# Side-chain swaps in a nanobody against a bacterial translation initiation inhibitor

The surface that the nanobody covers on its target, a bacterial translation initiation inhibitor, is helical, with arginines and a glutamate lying beside hydrophobic side chains. Every structure and every effect on binding described here is computed rather than measured.

Target sequence: MVVAGTTGSGDDIAAQTRDALRRIEIALGQAGATLADVVRTRIYVTDISRWREVGEVHAQAFGKIRPVTSMVEVTALIAPGLLVEIEADAYVGSAVADRNSGAGPKDPSPAGG

Starting nanobody: QVQLVESGGGLVQPGGSLRLSCAASGISIRNSDVGWYRQAPGKQRELVARSYLSWDIEYADSVKGRFTISRDNDKSTVYLQMNSLKPEDTAVYYCNIEQLSAFSDSSQESWGQGTQVTVSS

This is the structural model for those sequences.
């Protein structure tokens, strides 16, 4: 599952990052996924010198999940005032071959919660 | 048909602890902001704690370090652990769930009936 490039509202890059990650989480949930299913994020910024402000917010959401992550500077995003855009790739664990077998998710120990 | 039922309130001595629960039926809380608010007699309702989806949590300054919001999305239940209770925490506590839409800024907000917490010195 791929969440398209997502921007967020906010007065500064940290606020925009926070809102973008919120919108990504909403989109994942609509598809039956969670942030824990995210395996990769790609972060596009207009000013790479502010990478720490973005990275700190990203770590609040993903610090335990630790998707592979890249951040790069771009000349501009689609609208004035946008400072950050984020893509996410998630792997939604679904055993299509097992749907008719009645074998649900593994016991609680492997799921972790 | 969303229904929110709070429980776990009661009378407690200062320094004590309570754990509030809010059972939601008729919705999944997975794509929701969830929160606890309180209202003391003669005062306006105020934020206590709010979880913005799964990771972004806000507390009122007066409860930071003493109260912890949590949720169990599989059980559609929101919790508030209240430690080191003080007389000024006396209020009716309300559960709030705001369901979010991926396509718009609109949301659907639901409130519980409230549960009384009384901290008597």
């Amino acid at each position: 599952m791929v969440v398209a490039g997502t921007t967020g509202s906010g007065d500064d890059i940290a606020a925009q990052t926070r809102d973008a990650l919120r919108r990504i989480e909403i989109a994942l949930g609509q598809a039956g996924a969670t942030l824990a299913d995210v395996v990769r994020t790609r972060i596009y910024v207009t000013d790479i010198s502010r990478w720490r402000e973005v990275g700190e917010v990203h770590a609040q959401a993903f610090g335990k999940i630790r998707p592979v992550t890249s951040m790069v500077e771009v000349t501009a995003l689609i609208a004035p005032g946008l400072l950050v855009e984020i893509e996410a790739d998630a792997y939604v664990g679904s055993a299509v071959a097992d749907r008719n077998s009645g074998a649900g998710p593994k016991d609680p120990s492997p799921a972790g919660g | 048909q969303v229904q929110l039922v709070e429980s776990g309130g009661g009378l407690v001595q200062p320094g004590g602890s309570l754990r509030l629960s809010c059972a939601a039926s008729g919705i999944s809380i997975r794509n929701s902001d969830v929160g606890w608010y309180r209202q003391a007699p003669g005062k306006q309702r105020e934020l206590v704690a709010r979880s913005y989806l799964s990771w972004d949590i806000e507390y009122a300054d007066s409860v930071k370090g003493r109260f912890t919001i949590s949720r169990d999305n599989d059980k559609s239940t929101v919790y508030l652990q209240m430690n080191s209770l003080k007389p000024e925490d006396t209020a009716v506590y309300y559960c709030n769930i705001e369901q979010l839409s991926a396509f718009s800024d609109s949301s659907q907000e639901s409130w519980g009936q409230g549960t009384q917490v009384t901290v008597s010195s």

Numbering runs sequentially along each chain, without an antibody scheme. Each candidate makes swaps in the incumbent, the best nanobody so far.

## 1. L53D/W55V

In the binder's CDR2 loop, L53 rests against target R22, E25 and I26, while W55 contacts target L21, L35, V57, Q60 and A61 and hydrogen-bonds to E25. L53D/W55V is predicted to weaken binding greatly. No reliable pose emerges, probably because valine cannot fill the indole's space and aspartate brings like charge near target E25.

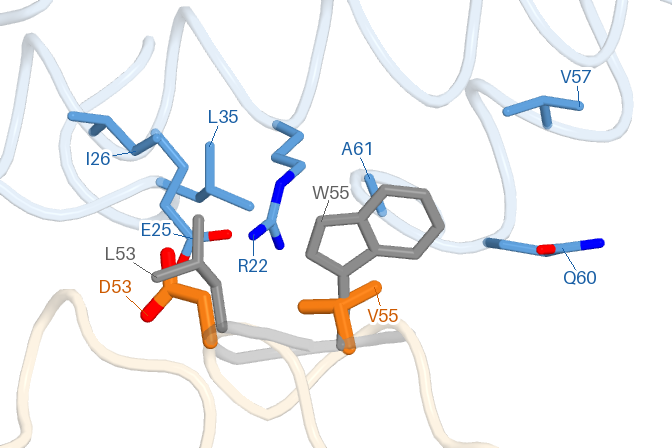
L53D/W55V on the incumbent's pose near target R22, E25, I26 and L35, with old side chains gray, new ones orange and target residues blue. The close-ups each come from a single predicted structure, whose polar contacts are dashed; the text follows the consensus of the predictions, so the two can differ.

## 2. Y52F/D56R

Y52F/D56R alters a tyrosine that grazes target R22 and an aspartate salt-bridged to target R18. The predicted effect is strongly negative. The nanobody has no dependable placement, plausibly because the new arginine repels the target's own.

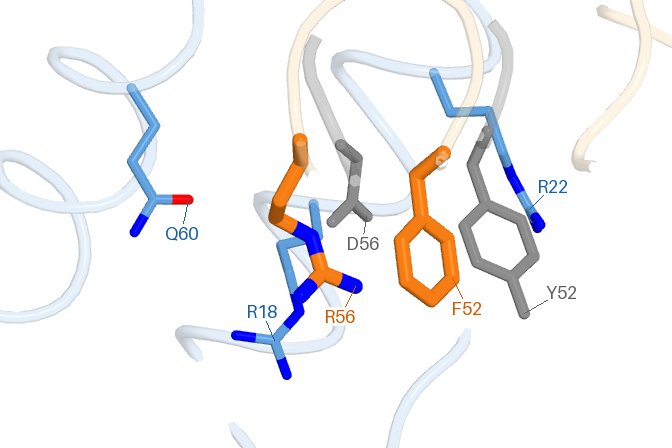
Y52F/D56R beside target R18, R22 and Q60.

## 3. Y52H/L100P

Y52H/L100P changes the same tyrosine and a CDR3 leucine that leans on target I26. The pair is expected to reduce affinity sharply. Its contacts are uncertain, though proline may distort the loop.

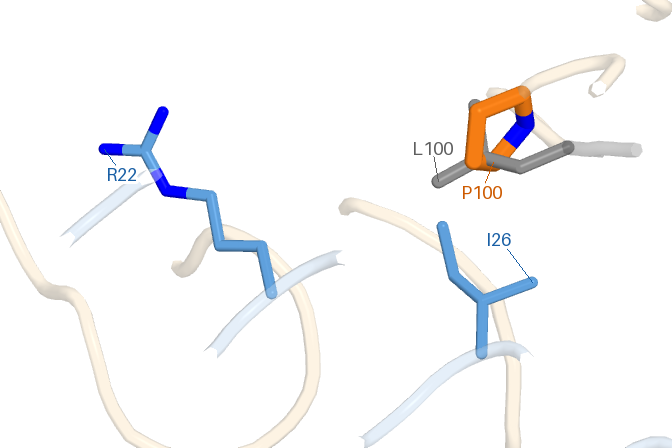
L100P with target R22 and I26.

## 4. D33W/F103Y

D33W/F103Y replaces a CDR1 aspartate salt-bridged to target R22 and a CDR3 phenylalanine with no lasting target contact. This candidate is predicted to strengthen binding and becomes the incumbent.

Binder W33 lies against target R22, R23 and I26, while Y103 remains unengaged. Binder N31 gains a hydrogen bond to the target's I26 backbone, and target R22 gains packing from binder Y52 and a salt bridge from binder D56. Binder L53 and L100 lose their packing with R22 and I26, respectively. The broad indole probably suits the arginine stems and isoleucine, although neither swap is tested alone.

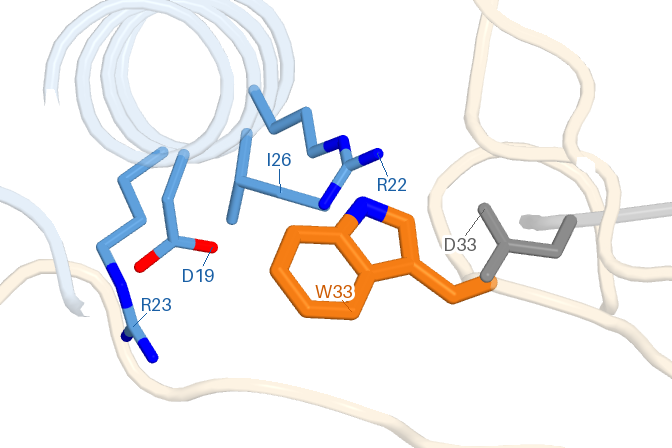
D33W among target D19, R22, R23 and I26.

## 5. Y52D/S101R

Binder Y52 now packs against and hydrogen-bonds to target R22, and binder S101 brushes target Q30. Y52D/S101R is predicted to destabilize the complex severely. No clear pose results; lost ring packing or added positive charge near an arginine-rich helix could be responsible.

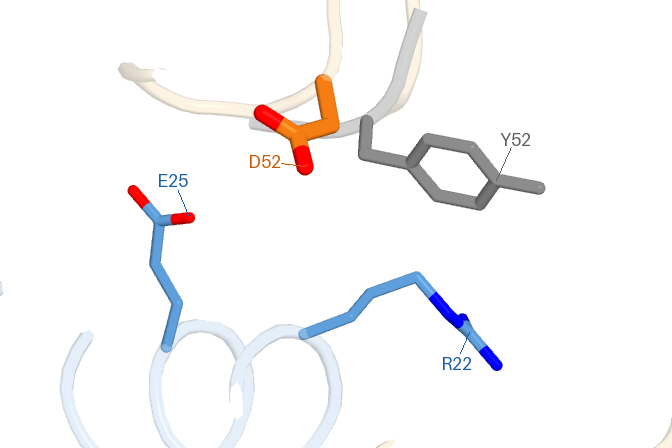
Y52D near target R22 and E25.

## 6. S54F/D56G

Binder S54 hydrogen-bonds to target E25 through backbone and side chain, while binder D56 pairs with target R18 and R22. For S54F/D56G, the predicted effect is large and negative. The arrangement becomes uncertain, presumably because neither new side chain can supply those polar contacts.

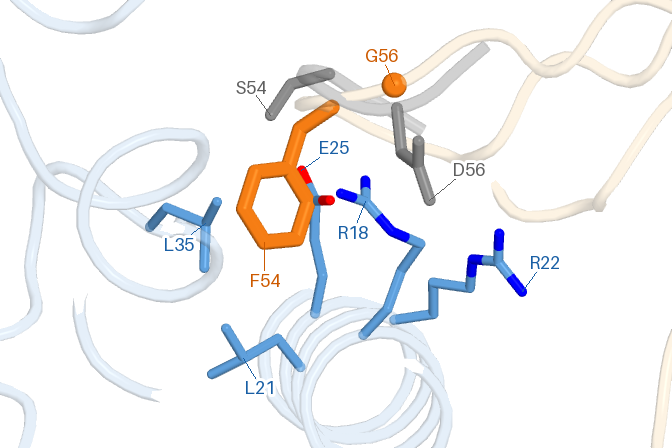
S54F/D56G on the incumbent's pose, with target R18, R22 and E25.

## 7. L53F/D56V

L53F/D56V enlarges the leucine lying against target E25 and I26 and removes the carboxylate facing target R18 and R22. These swaps are predicted to weaken binding substantially. No trustworthy pose remains, and the missing charge is a likely contributor.

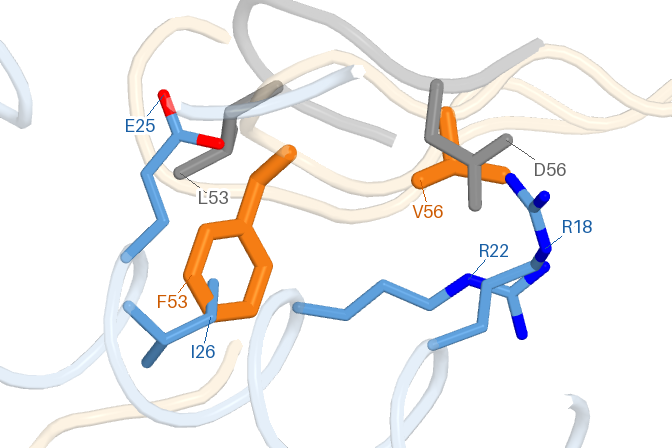
L53F/D56V on the incumbent's pose, beside target R18, R22, E25 and I26.

## 8. Y52V/L100Y

Binder Y52 holds target R22, while binder L100 now touches target R23 and forms a backbone hydrogen bond with target Q30. Y52V/L100Y is expected to reduce affinity greatly. New contacts cannot be assigned, but valine lacks both the ring and the hydroxyl used at position 52, which may matter.

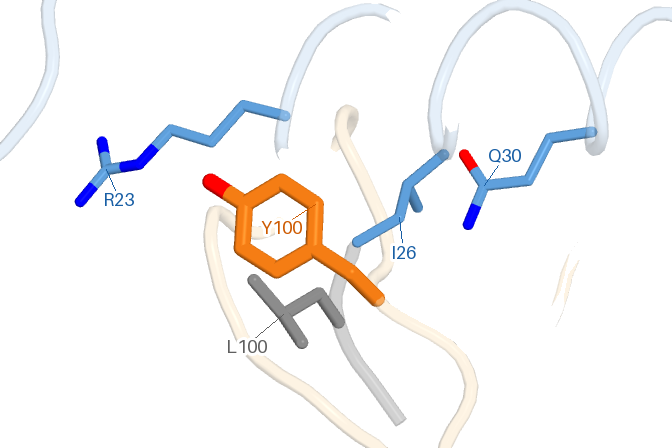
L100Y near target R23, I26 and Q30.

## 9. W33L/S101T

W33L/S101T replaces the indole spanning target R22, R23 and I26 and the serine skimming target Q30. A strongly negative effect is predicted. The nanobody finds no convincing position, perhaps because leucine covers too little of the helix.

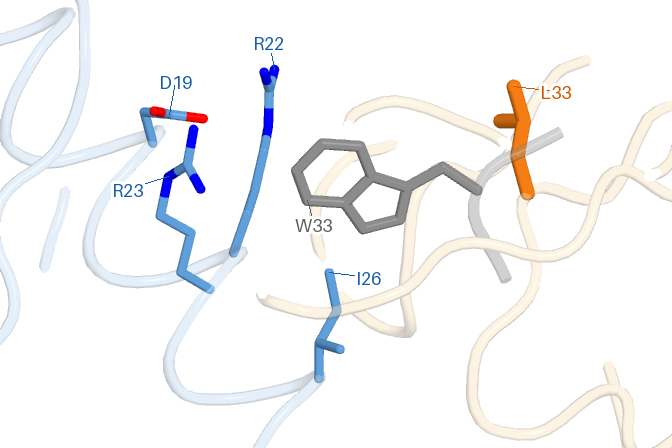
W33L among target D19, R22, R23 and I26.

## 10. D56W/L100D

D56W/L100D exchanges the acidic partner of target R18 and R22 and the leucine contacting target R23 and Q30. Together they are predicted to destabilize the complex greatly. The geometry is unresolved, but an acid in CDR3 seems unable to compensate for one removed from CDR2.

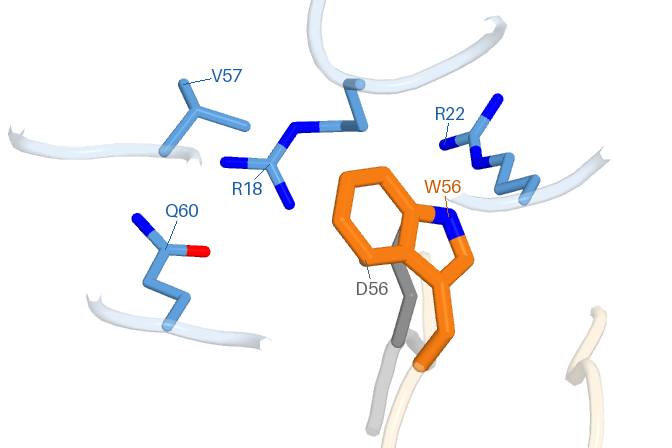
D56W on the incumbent's pose, near target R18, R22, V57 and Q60.

## 11. L53V/W55P

Binder L53 touches target E25 and I26; binder W55 nestles among target R18, L21, L35, Q60 and A61 and hydrogen-bonds to E25. L53V/W55P is predicted to weaken binding severely. No credible pose appears, plausibly because proline both removes the indole and constrains the backbone.

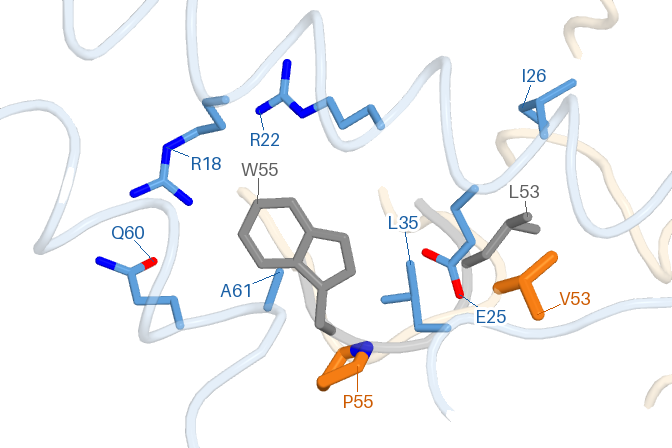
L53V/W55P on the incumbent's pose, with target E25, I26, L35 and Q60.

## 12. D56L/E58Y

D56L/E58Y removes two binder acids, the first paired with target R18 and R22, the second at the edge of R22. The candidate is expected to reduce affinity steeply. Its placement is unreliable, and leaving these arginines without countercharges is a probable cause.

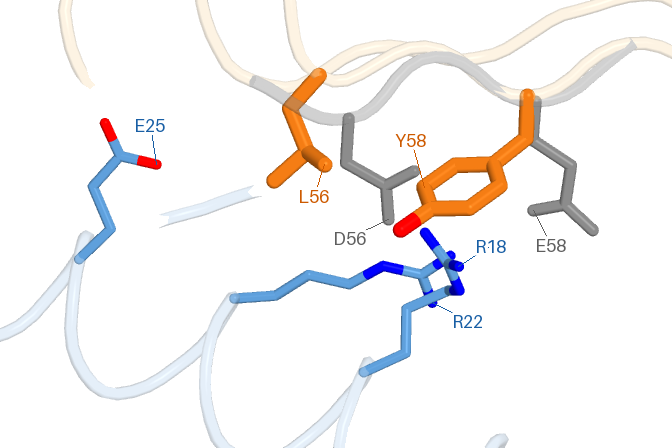
D56L/E58Y on the incumbent's pose, beside target R18, R22 and E25.

## 13. L53K/W55S

L53K/W55S replaces the leucine on target E25 and I26 and the tryptophan reaching target L21 and L35. The predicted effect is heavily negative. No firm pose is obtained; serine would probably leave the hydrophobic patch uncovered.

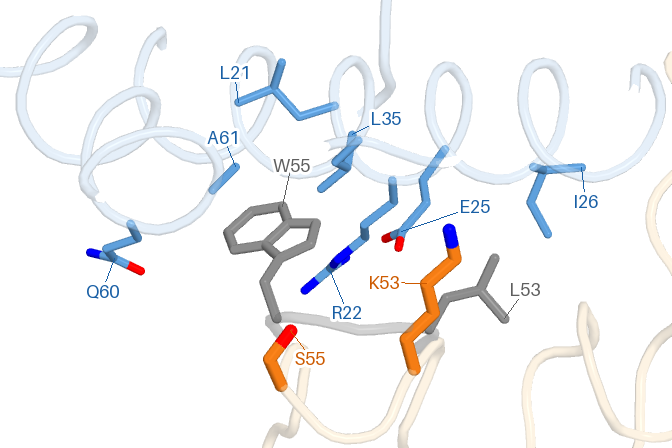
L53K/W55S on the incumbent's pose, near target L21, E25, I26 and L35.

## 14. Y52E/L53Y

Y52E/L53Y changes neighbours that together contact target R22, E25 and I26. It is predicted to destabilize the complex substantially. The new contacts are unknown, but an acid at binder position 52 may be a poor substitute for a ring, even beside arginine.

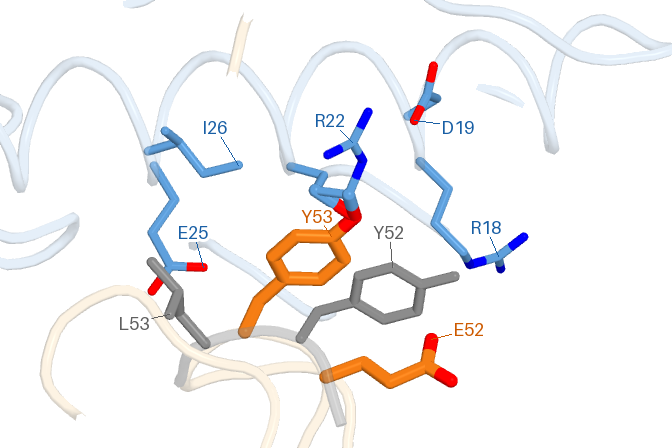
Y52E/L53Y with target R18, R22, E25 and I26.

## 15. N31Y/W33Y

Binder N31 touches target I26 and G29 and hydrogen-bonds to the I26 backbone, while binder W33 covers target R22, R23 and I26. N31Y/W33Y is predicted to weaken binding greatly.

Binder Y31 retains only target G29, and Y33 only target I26, although binder L100 regains I26. Losing the hydrogen bond and the arginine packing probably outweighs that gain, so an aromatic ring alone may not suffice at position 33.

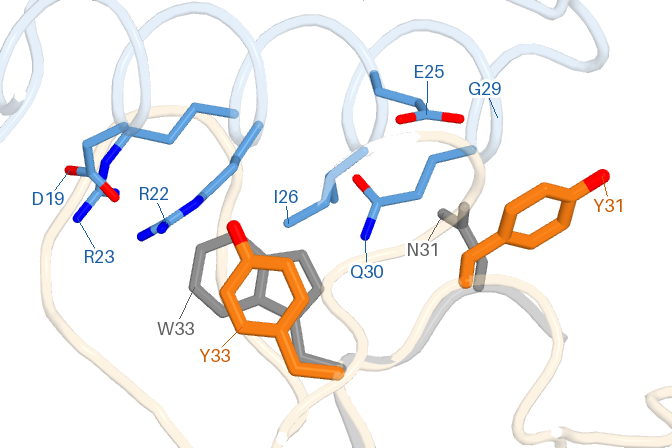
N31Y/W33Y along target R22, R23, I26 and G29.

## 16. L100Y/S101D

L100Y/S101D replaces the leucine contacting target R23 and Q30 and the serine that only brushes Q30. The pair is expected to enhance affinity and is carried forward in the new incumbent.

Binder Y100 lies against target R23 and I26, binder D101 hydrogen-bonds to target Q30, and binder D105 gains a salt bridge with target R23. Broader packing and added polar contacts plausibly secure CDR3 together. Since candidate 8 also carries L100Y, its outcome more likely reflects Y52V or the absence of S101D.

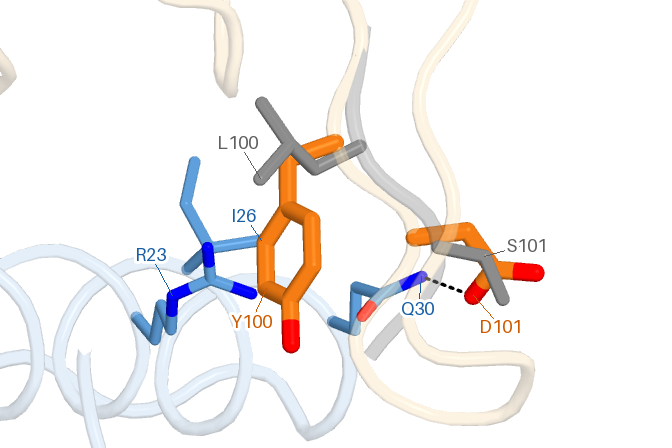
L100Y/S101D beside target R23, I26 and Q30.

## 17. A102P/D105K

Binder A102 touches target A27 and makes a backbone hydrogen bond to target Q30, and binder D105 pairs with target R23. For A102P/D105K, the predicted effect is sharply negative. No secure pose is found; proline, lacking an amide hydrogen, may disrupt the backbone bond, and lysine probably repels R23.

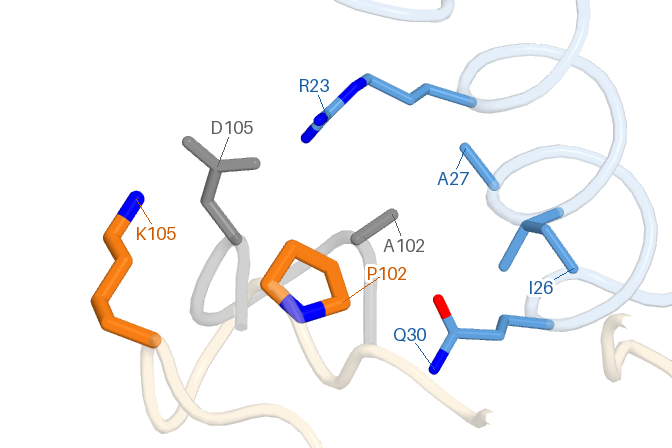
A102P/D105K on the incumbent's pose, with target R23, I26, A27 and Q30.

## 18. L53G/D101Q

L53G/D101Q removes the side chain resting on target E25 and I26 and replaces the aspartate bonded to target Q30. Predicted binding is essentially unchanged, and the incumbent stays.

Binder G53 and Q101 only graze target E25 and Q30, respectively, while binder Y100 gains a backbone hydrogen bond to Q30. Binder N31 loses its hold on target I26, and binder E58 loses a salt bridge to target R22. The contacts do not explain why these losses cost so little. The result does suggest that earlier candidates altering L53 suffer from the companion swap or the incoming side chain more than from losing leucine.

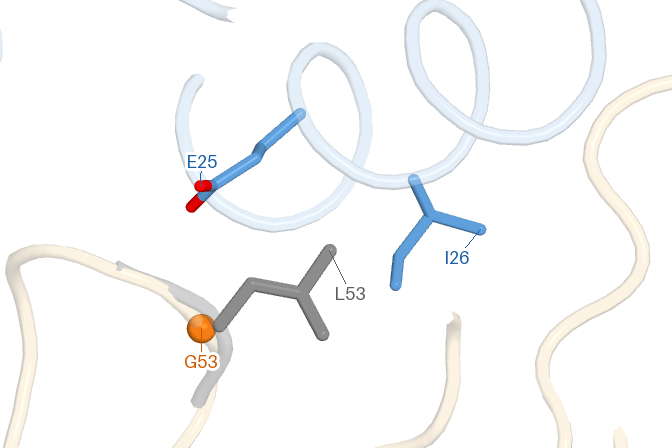
L53G near target E25 and I26.

## The final design and what the target favors

The best design is candidate 16, which carries D33W/L100Y/S101D/F103Y. Its interface is modelled with confidence, and the swaps together are predicted to strengthen binding greatly over the start.

Final nanobody: QVQLVESGGGLVQPGGSLRLSCAASGISIRNSWVGWYRQAPGKQRELVARSYLSWDIEYADSVKGRFTISRDNDKSTVYLQMNSLKPEDTAVYYCNIEQYDAYSDSSQESWGQGTQVTVSS

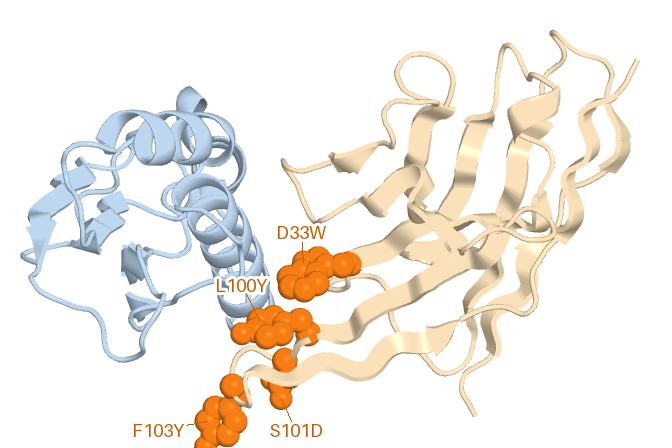
The whole final complex, with the target pale blue, the binder pale orange and the D33W/L100Y/S101D/F103Y side chains as orange spheres.

Because swaps come in pairs, the needs of single positions remain inferences. The predictions favor two binder tryptophans: W55 on the patch around target L21 and L35, and W33 across target R22, R23 and I26. Tyrosines at binder positions 52 and 100 add packing against target R22 and R23, respectively. Acids are favored opposite the target's arginines, with binder D56 meeting R18 and R22, E58 meeting R22, and D105 meeting R23. Small binder residues supply hydrogen bonds, from N31 to target I26, S54 to target E25, and D101 and the A102 backbone to target Q30.

Binder position 53 appears able to do without a side chain, and position 103 makes no steady contact. The predictions argue against shrinking either tryptophan, replacing Y52, removing or reversing the charges that face the arginines, and placing proline in the contacting loops.